Q: What surface of the target does the binder cover?

A: The binder, a nanobody, covers a patch of helices and an adjoining loop on a response regulator transcription factor from an Anaerolineae bacterium. The patch mixes charged and hydrophobic side chains. Structures are computed, and every effect on binding comes from calculation rather than experiment.

Q: Here are the sequences, each numbered sequentially rather than by an antibody scheme.

Target: MSRARRWSEEVEKLWLNLTERERTAAKALANGLENKAIATAMVVNLRTTETHVSKILDKLCVDSRLQAALWVRDHLPESWWR

Starting binder: QVQLVESGGGLVQAGGSLRLSCAASGRTSSIKAMGWFRQAPGKEREFVAAIILATGFTYYADSVKGRFTISRDNAKNTVYLQMNSLKPEDTAVYYCAAIVRGNGILSGLEAYDYWGQGTQVTVSS

Computed backbone of the complex, before any changes:
């Protein structure tokens, strides 16, 4: 019941307010990747990765990488971020 | 500590407009988002609108979409609620609230750490 409503309009708007690159990085956070691994996977430098992570925290209104990872895992279908 | 002070409430005829303000003071740099809730007599406090201060992202309750606009002035640590096309059912005490410990969901009462004392809005028919 309440779990079926996790993909709400609010969650959808927050997620779509990320850029495509930021969404890719957010999924990597949910999979537990460190910034170096994210940078390698996305073929960008570490500074760019740090910028993506900072923007994700701001846009999702969370205060840590852990909270961002949990936000993705808790609110999005598992098939979207695995 | 964060303190929130609402202003701008009052009596207005249906179809009219009001603008509410909420000024934050104290440890304002810790505030991630601010929102408005309202409570009519005998009813539960309900979400109206919220804004993420760092990004300007806004979210509205369905009942106010298209009529109310939330905005921010980060330099003044103040948010505003412009209320247009007011209806008698908008009559309530309006509360400003602030999120410091974010959980990524703006519409839930439990996300808000600090609350103002409220300002009365009365819409006559």
């Amino acid at each position: 019941m309440s779990r079926a409503r996790r993909w709400s309009e609010e969650v959808e708007k927050l997620w779509l307010n990320l850029t495509e690159r930021e969404r890719t990085a957010a999924k990597a956070l949910a999979n537990g990747l460190e910034n170096k691994a994210i940078a390698t996977a996305m073929v960008v430098n570490l500074r760019t990765t740090e910028t993506h992570v900072s923007k994700i925290l701001d846009k999702l209104c969370v205060d840590s990488r852990l909270q961002a990872a949990l936000w993705v895992r808790d609110h999005l279908p598992e098939s979207w971020w695995r | 500590q964060v303190q929130l002070v609402e202003s701008g409430g009052g009596l207005v005829q249906a179809g009219g407009s009001l603008r509410l303000s909420c000024a934050a003071s104290g440890r304002t740099s810790s505030i991630k988002a601010m929102g408005w809730f309202r409570q009519a007599p005998g009813k539960e406090r309900e979400f109206v609108a919220a804004i993420i201060l760092a990004t300007g992202f806004t979210y509205y309750a369905d009942s106010v979409k298209g009529r109310f606009t939330i905005s921010r002035d980060n330099a003044k640590n103040t948010v505003y609620l412009q209320m247009n096309s007011l209806k008698p059912e908008d009559t309530a005490v309006y509360y400003c609230a602030a999120i410091v410990r974010g959980n990524g969901i703006l519409s839930g009462l439990e996300a808000y750490d600090y609350w103002g004392q409220g300002t009365q809005v009365t819409v006559s028919s």

In the first trial, could Leu106→Ile with Ser107→Val cost the binder some of its grip?

A: Yes, the predicted grip loosens. In the binder's CDR3 loop, Ile106 keeps the backbone hydrogen bond to target Glu10 and adds packing against Glu10 and Cys61. Val107 rests against Glu10 but lacks the hydroxyl that bonded to it, a loss that may outweigh the packing.

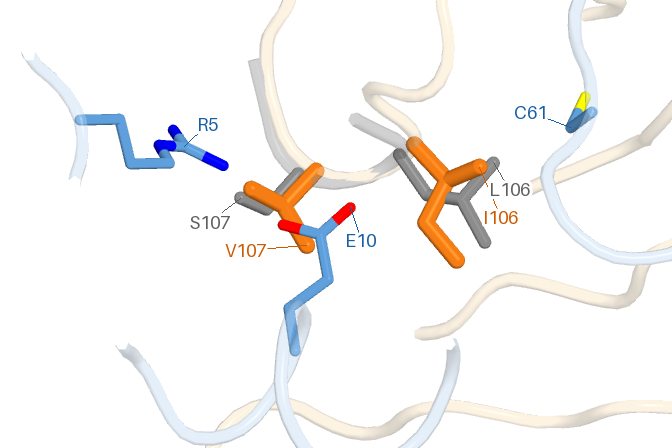
Leu106→Ile and Ser107→Val near target Glu10 and Cys61, with old side chains gray, new ones orange and target residues blue. Dashes in these pictures mark polar contacts in a single prediction; the text follows the consensus of the predictions, so the two can differ.

Q: True or false: Ile105→Ser with Leu106→Tyr makes a weaker binder.

A: True, it is predicted to be far weaker, with no reliable placement on the target. In the starting design, these CDR3 residues lie against target His75 and bond to Glu10, respectively. Lost hydrophobic contact or added bulk could be responsible.

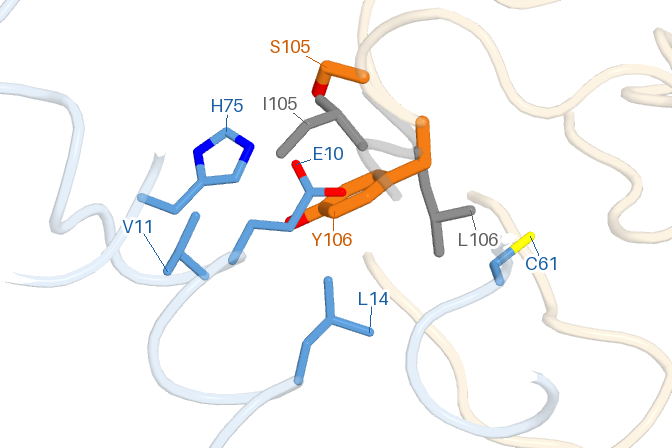
Ile105→Ser and Leu106→Tyr laid onto the earlier pose, near target Glu10, Cys61 and His75.

Q: What do Ala33→Val and Gly102→Asn do to the strength of the complex?

A: They weaken it greatly in the model, leaving the binding mode uncertain. Binder Ala33 in CDR1 and Gly102 in CDR3 only graze the target around Cys61, so there may be little room for larger residues.

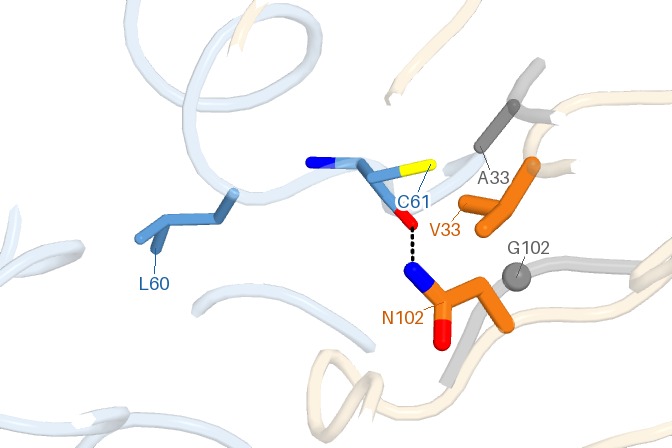
Ala33→Val and Gly102→Asn near target Leu60 and Cys61.

Q: Is the Gly104→Leu, Ser107→Val variant worse at binding than the running best?

A: Yes, it is predicted to be far worse and cannot be placed confidently. Gly104 in CDR3 normally uses its backbone to hydrogen-bond with target Trp71 and the Cys61 backbone. Val107 still allowed a pose earlier, so suspicion falls on leucine obstructing this close approach.

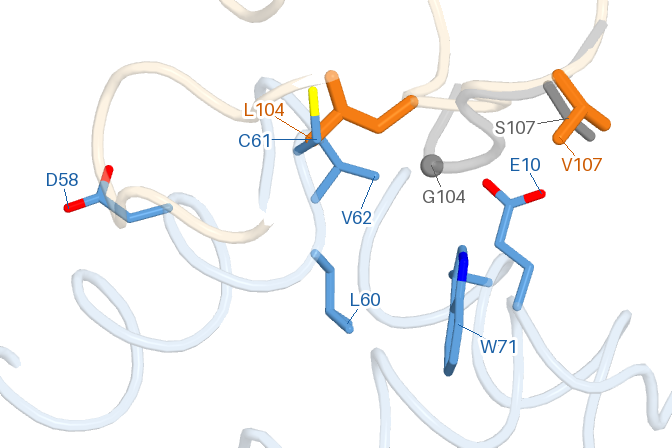
Gly104→Leu and Ser107→Val laid onto the earlier pose, near target Glu10, Cys61 and Trp71.

Q: What happens to binding with Gly104→Glu and Ile105→Leu?

A: It probably deteriorates sharply, and no dependable pose emerges. Leucine is a modest change beside target His75, whereas glutamate brings bulk and charge where the binder's backbone meets Cys61 and Trp71.

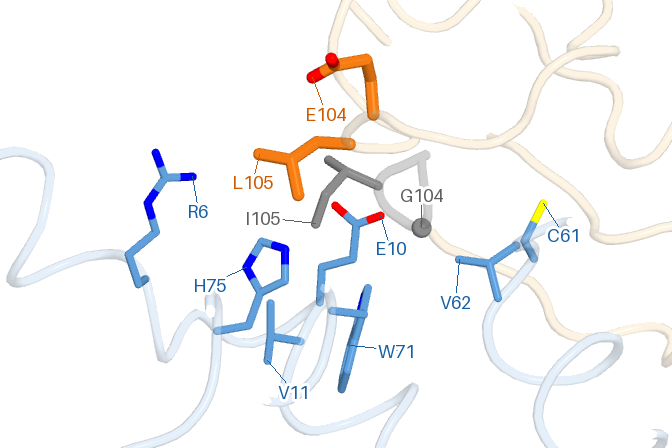
Gly104→Glu and Ile105→Leu laid onto the earlier pose, near target Cys61, Trp71 and His75.

Q: Is Ile52→Tyr with Gly104→Tyr an upgrade?

A: No, it is a large predicted downgrade, with the arrangement unresolved. Ile52 in CDR2 and Gly104 both meet target Cys61, and aromatic rings could crowd it from either position.

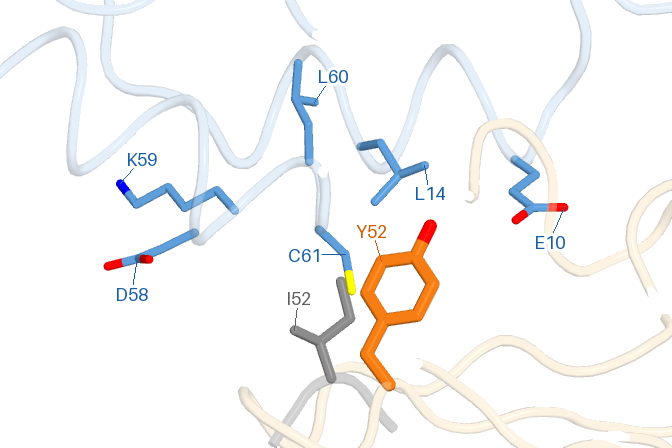
Ile52→Tyr near target Leu14, Lys59 and Cys61.

Q: Could Phe57→Gly with Glu110→Ser loosen the binder's grip?

A: No, the predicted grip tightens, and this becomes the running best. Phe57 in CDR2 covered target Lys13, Leu14 and Asn17, while glycine only brushes Asn17. Binder Tyr59 now reaches Leu14 and hydrogen-bonds to Asn17, and binder Lys32 trades contact with Asp63 for a salt bridge to Asp58. Position 110 in CDR3 makes no lasting contact, though removing its negative charge might suit the acidic groups on this surface. Neither change can be credited alone.

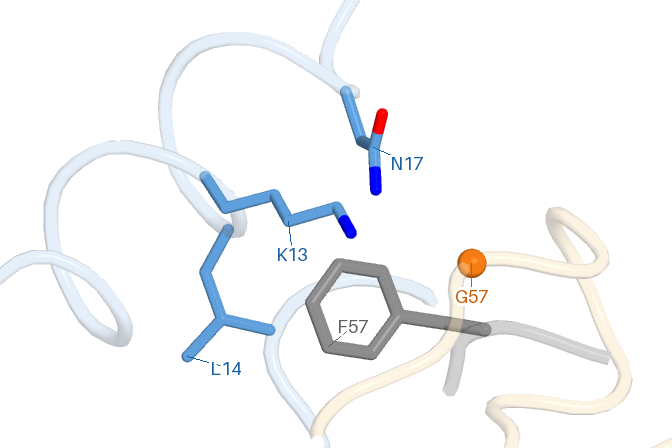
Phe57→Gly near target Lys13, Leu14 and Asn17.

Q: True or false: Gly102→Arg with Ser107→Pro makes a weaker binder.

A: True, the model makes it much weaker and finds no convincing pose. Arginine may not fit where Gly102 skims the target's Cys61–Asp63 loop. Proline removes the hydroxyl that bonds to target Glu10 and also constrains the CDR3 backbone.

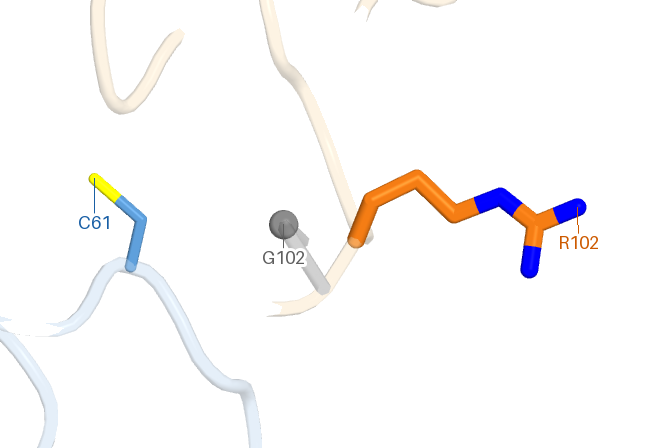
Gly102→Arg near target Cys61.

Q: What do Tyr59→Phe and Gly102→Thr do to the complex?

A: They are predicted to weaken it severely, leaving its geometry uncertain. Phenylalanine keeps the CDR2 ring that lies against target Glu10, Lys13 and Leu14, but cannot hydrogen-bond to Asn17. Threonine again enlarges position 102, so either could be the cause.

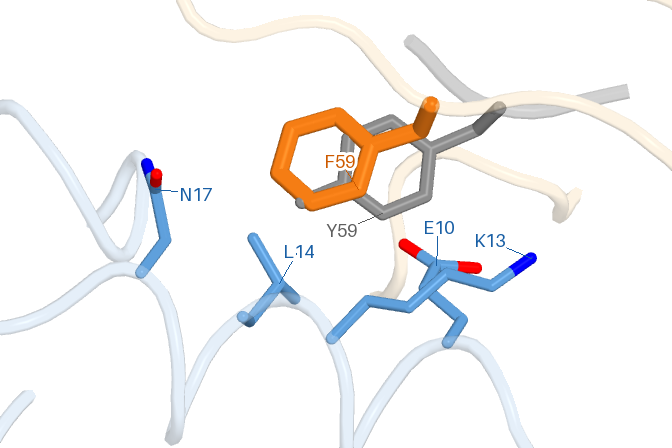
Tyr59→Phe near target Glu10, Lys13, Leu14 and Asn17.

Q: Is the Tyr59→Pro, Leu106→Phe variant worse than the running best?

A: Yes, far worse by prediction, with no trustworthy placement. Proline gives up Tyr59's ring and hydroxyl and may distort its strand. Phenylalanine may be too bulky where Leu106 sits against target Cys61.

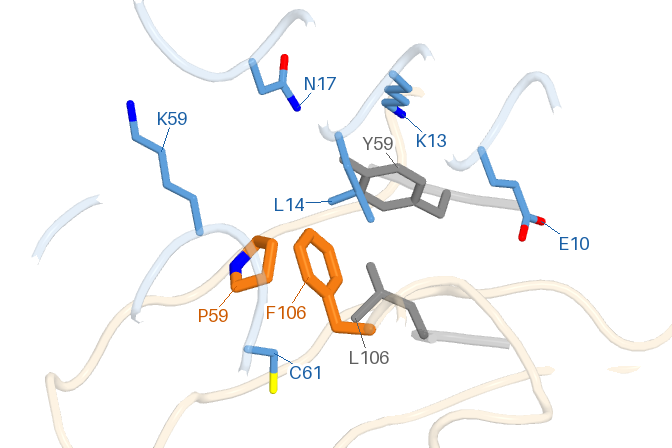
Tyr59→Pro and Leu106→Phe near target Glu10, Lys13, Leu14 and Cys61.

Q: What happens to binding with Tyr59→Asp and Asn103→Asp?

A: It probably falls steeply, and the pose is left in doubt. Asp59 would put a negative charge in place of a ring beside target Glu10. Asp103 would add another where CDR3 bonds to the Cys61 backbone, near Asp63. Repulsion is a plausible contributor.

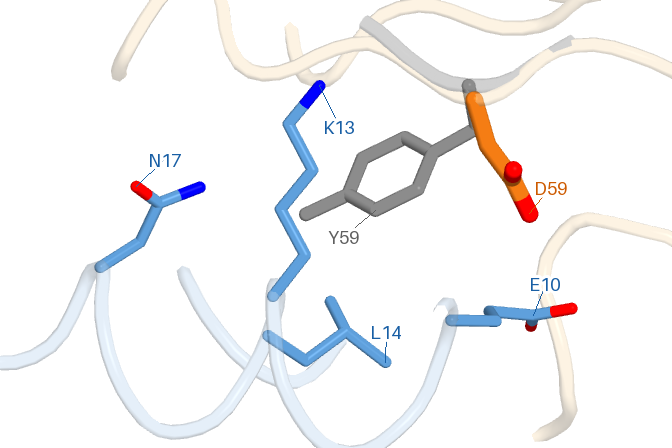
Tyr59→Asp laid onto the earlier pose, near target Glu10, Lys13, Leu14 and Asn17.

Q: Is Gly57→Phe with Gly108→Pro an upgrade?

A: Yes, a predicted upgrade, and the new running best, with Ser110 retained. The restored ring covers target Lys13, Leu14 and Asn17, while binder Tyr59 gives up Leu14 and Asn17. Binder Lys32 moves its salt bridge to Asp63, and Thr55 regains contact with Asp58. Pro108 has no persistent target contact but may stiffen CDR3 helpfully. Its share of the gain is unknown.

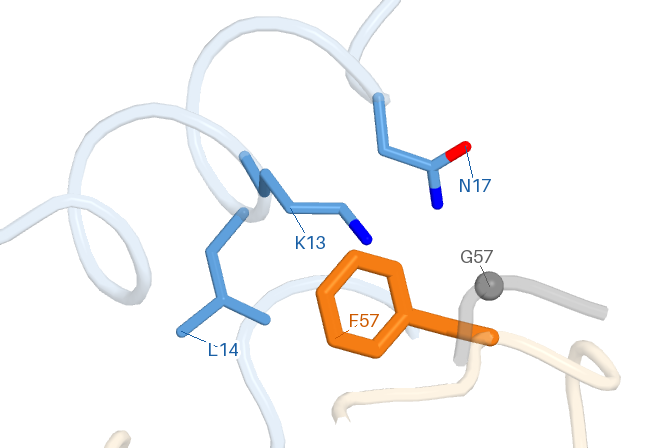
Gly57→Phe near target Lys13, Leu14 and Asn17.

Q: Could Ile52→Trp with Thr55→Asp cost the binder some grip?

A: Yes, a great deal in the prediction, which settles on no reliable pose. In CDR2, tryptophan may overfill Ile52's place against target Cys61. Thr55 lies against target Asp58 and Lys59, where an aspartate could be repelled by the former despite the latter's positive charge.

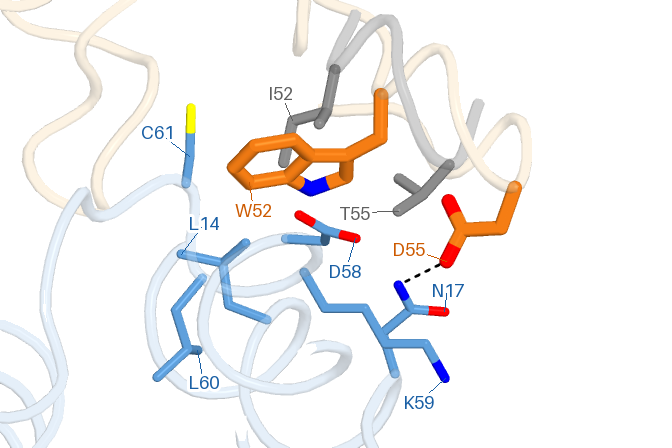
Ile52→Trp and Thr55→Asp near target Asp58, Lys59 and Cys61.

Q: True or false: Asn103→Thr with Ser107→Arg makes a weaker binder.

A: True, it is predicted to be weaker. Thr103 loses the backbone hydrogen bond to target Cys61. Arg107 could in principle pair with target Glu10, yet hardly reaches it, and both the backbone and side-chain bonds of Ser107 disappear. An opposite charge seems no substitute for a good fit.

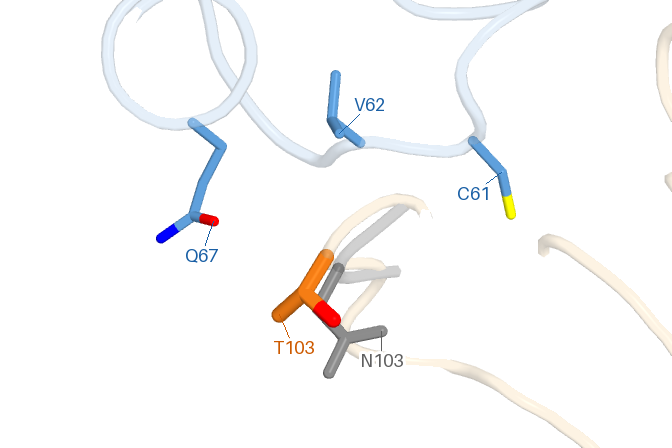
Asn103→Thr near target Cys61, Val62 and Gln67.

Q: What do Thr58→Gln and Leu106→Ser do to the complex?

A: They weaken it heavily in the model, with no clear binding mode. Thr58 in CDR2 has no regular target contact, so the likelier cause is losing Leu106's hydrophobic side chain against target Cys61.

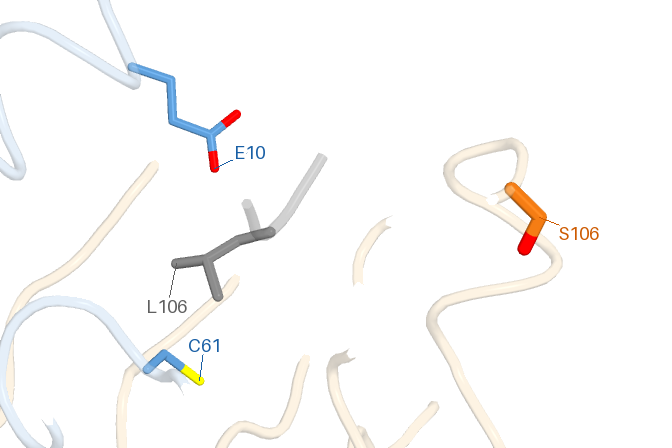
Leu106→Ser laid onto the earlier pose, near target Glu10 and Cys61.

Q: Is the Arg101→Lys, Gly104→Asp variant worse than the running best?

A: Yes, it is predicted to be far worse, and its position is uncertain. Lysine preserves the charge of CDR3's Arg101, which only skirts target Asp63. Aspartate is more suspect, since every replacement of Gly104 accompanies a lost pose, though always alongside another change.

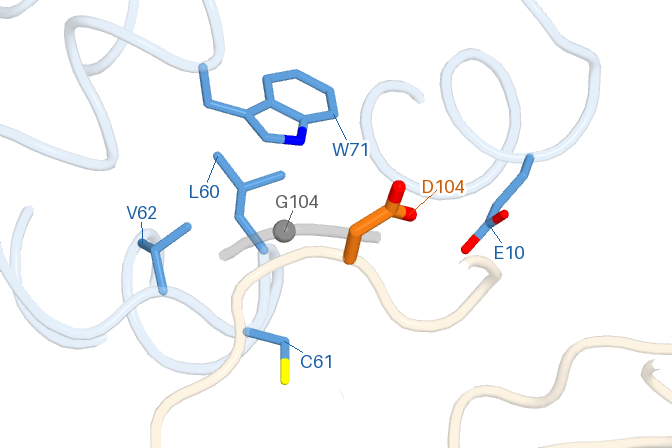
Gly104→Asp laid onto the earlier pose, near target Cys61, Val62 and Trp71.

Q: What happens to binding with Phe57→Ile and Ser107→Gln?

A: It probably deteriorates a great deal. Ile57 still meets target Lys13 and Asn17 but misses Leu14. Gln107 hydrogen-bonds to target Glu10, but its backbone no longer does. Neighboring contacts rearrange, and new bonds from binder Thr58 and Tyr59 apparently fail to compensate. Since glycine at 57 appears in an earlier improvement, losing the ring need not be the explanation.

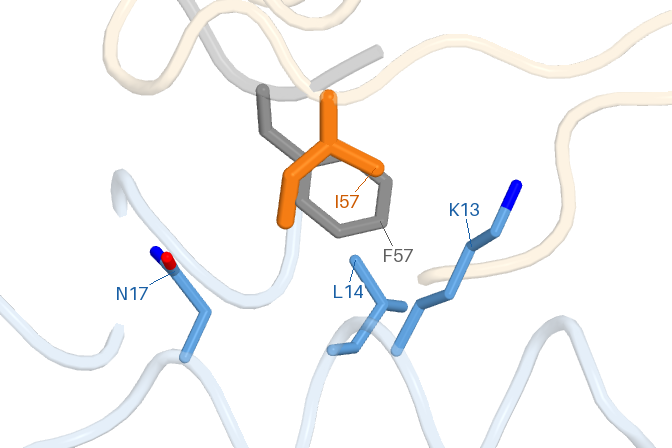
Phe57→Ile near target Lys13, Leu14 and Asn17.

Q: Is Thr58→Ser with Ser107→Gly an upgrade?

A: No, it is a large computed downgrade. Position 58 stays clear of the target, while Gly107 keeps the backbone bond to target Glu10 and loses the side-chain one. That points to the serine hydroxyl, although glycine may also loosen the loop.

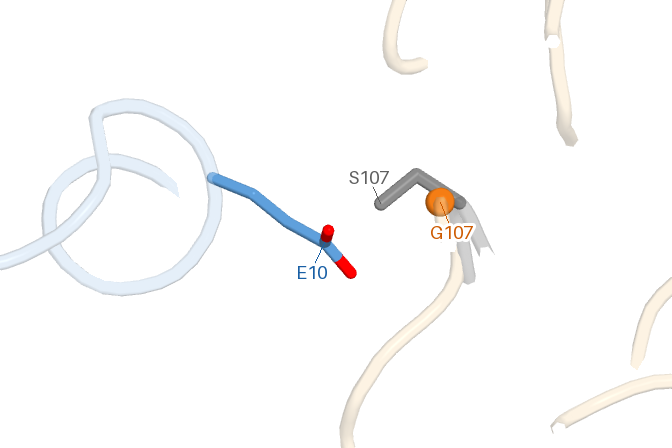
Ser107→Gly near target Glu10.

Q: Which design is best overall?

A: The one from the Gly57→Phe, Gly108→Pro trial, which is predicted to bind far better than the start, with a confident interface. Phe57 is back as it began, so only Gly108→Pro and Glu110→Ser remain. Neither residue holds the target directly, which suggests an indirect effect through CDR3's shape or charge.

Final binder: QVQLVESGGGLVQAGGSLRLSCAASGRTSSIKAMGWFRQAPGKEREFVAAIILATGFTYYADSVKGRFTISRDNAKNTVYLQMNSLKPEDTAVYYCAAIVRGNGILSPLSAYDYWGQGTQVTVSS

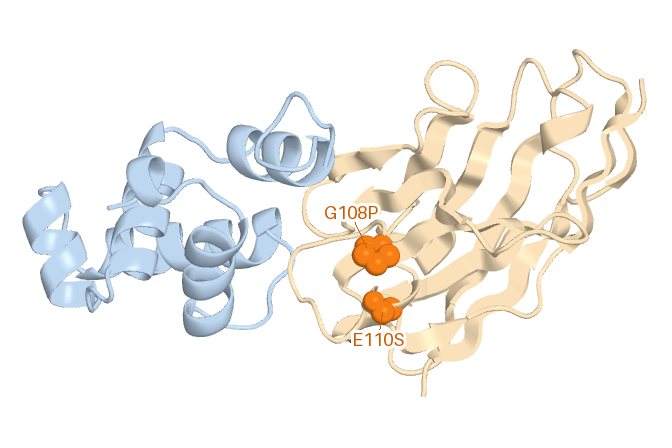
The whole final complex, with the target pale blue, the binder pale orange and side chains that differ from the start as orange spheres.

Q: What does this target want from a binder?

A: The predictions favor a CDR3 whose backbone lies close to the target, with Gly102 bonding to Asp63, Asn103 and Gly104 to Cys61, and Gly104 also to Trp71. They favor glycine at binder positions 102 and 104, an aliphatic side chain at 106, and a serine at 107 that holds target Glu10 through both backbone and hydroxyl. Pro108 and Ser110 are favored together behind these contacts.

Elsewhere, the best model sets binder Ile52 against Cys61, Thr55 against Asp58 and Lys59, and the rings of Phe57 and Tyr59 along the helix from Glu10 to Asn17. Binder Lys32 and Lys65 form salt bridges with target Asp63 and Glu9, respectively.

The predictions argue against extra bulk around Cys61, new negative charges beside the target's acidic residues, and replacing Ser107 or Tyr59. Because the changes all come in pairs, these preferences remain inferences about individual positions.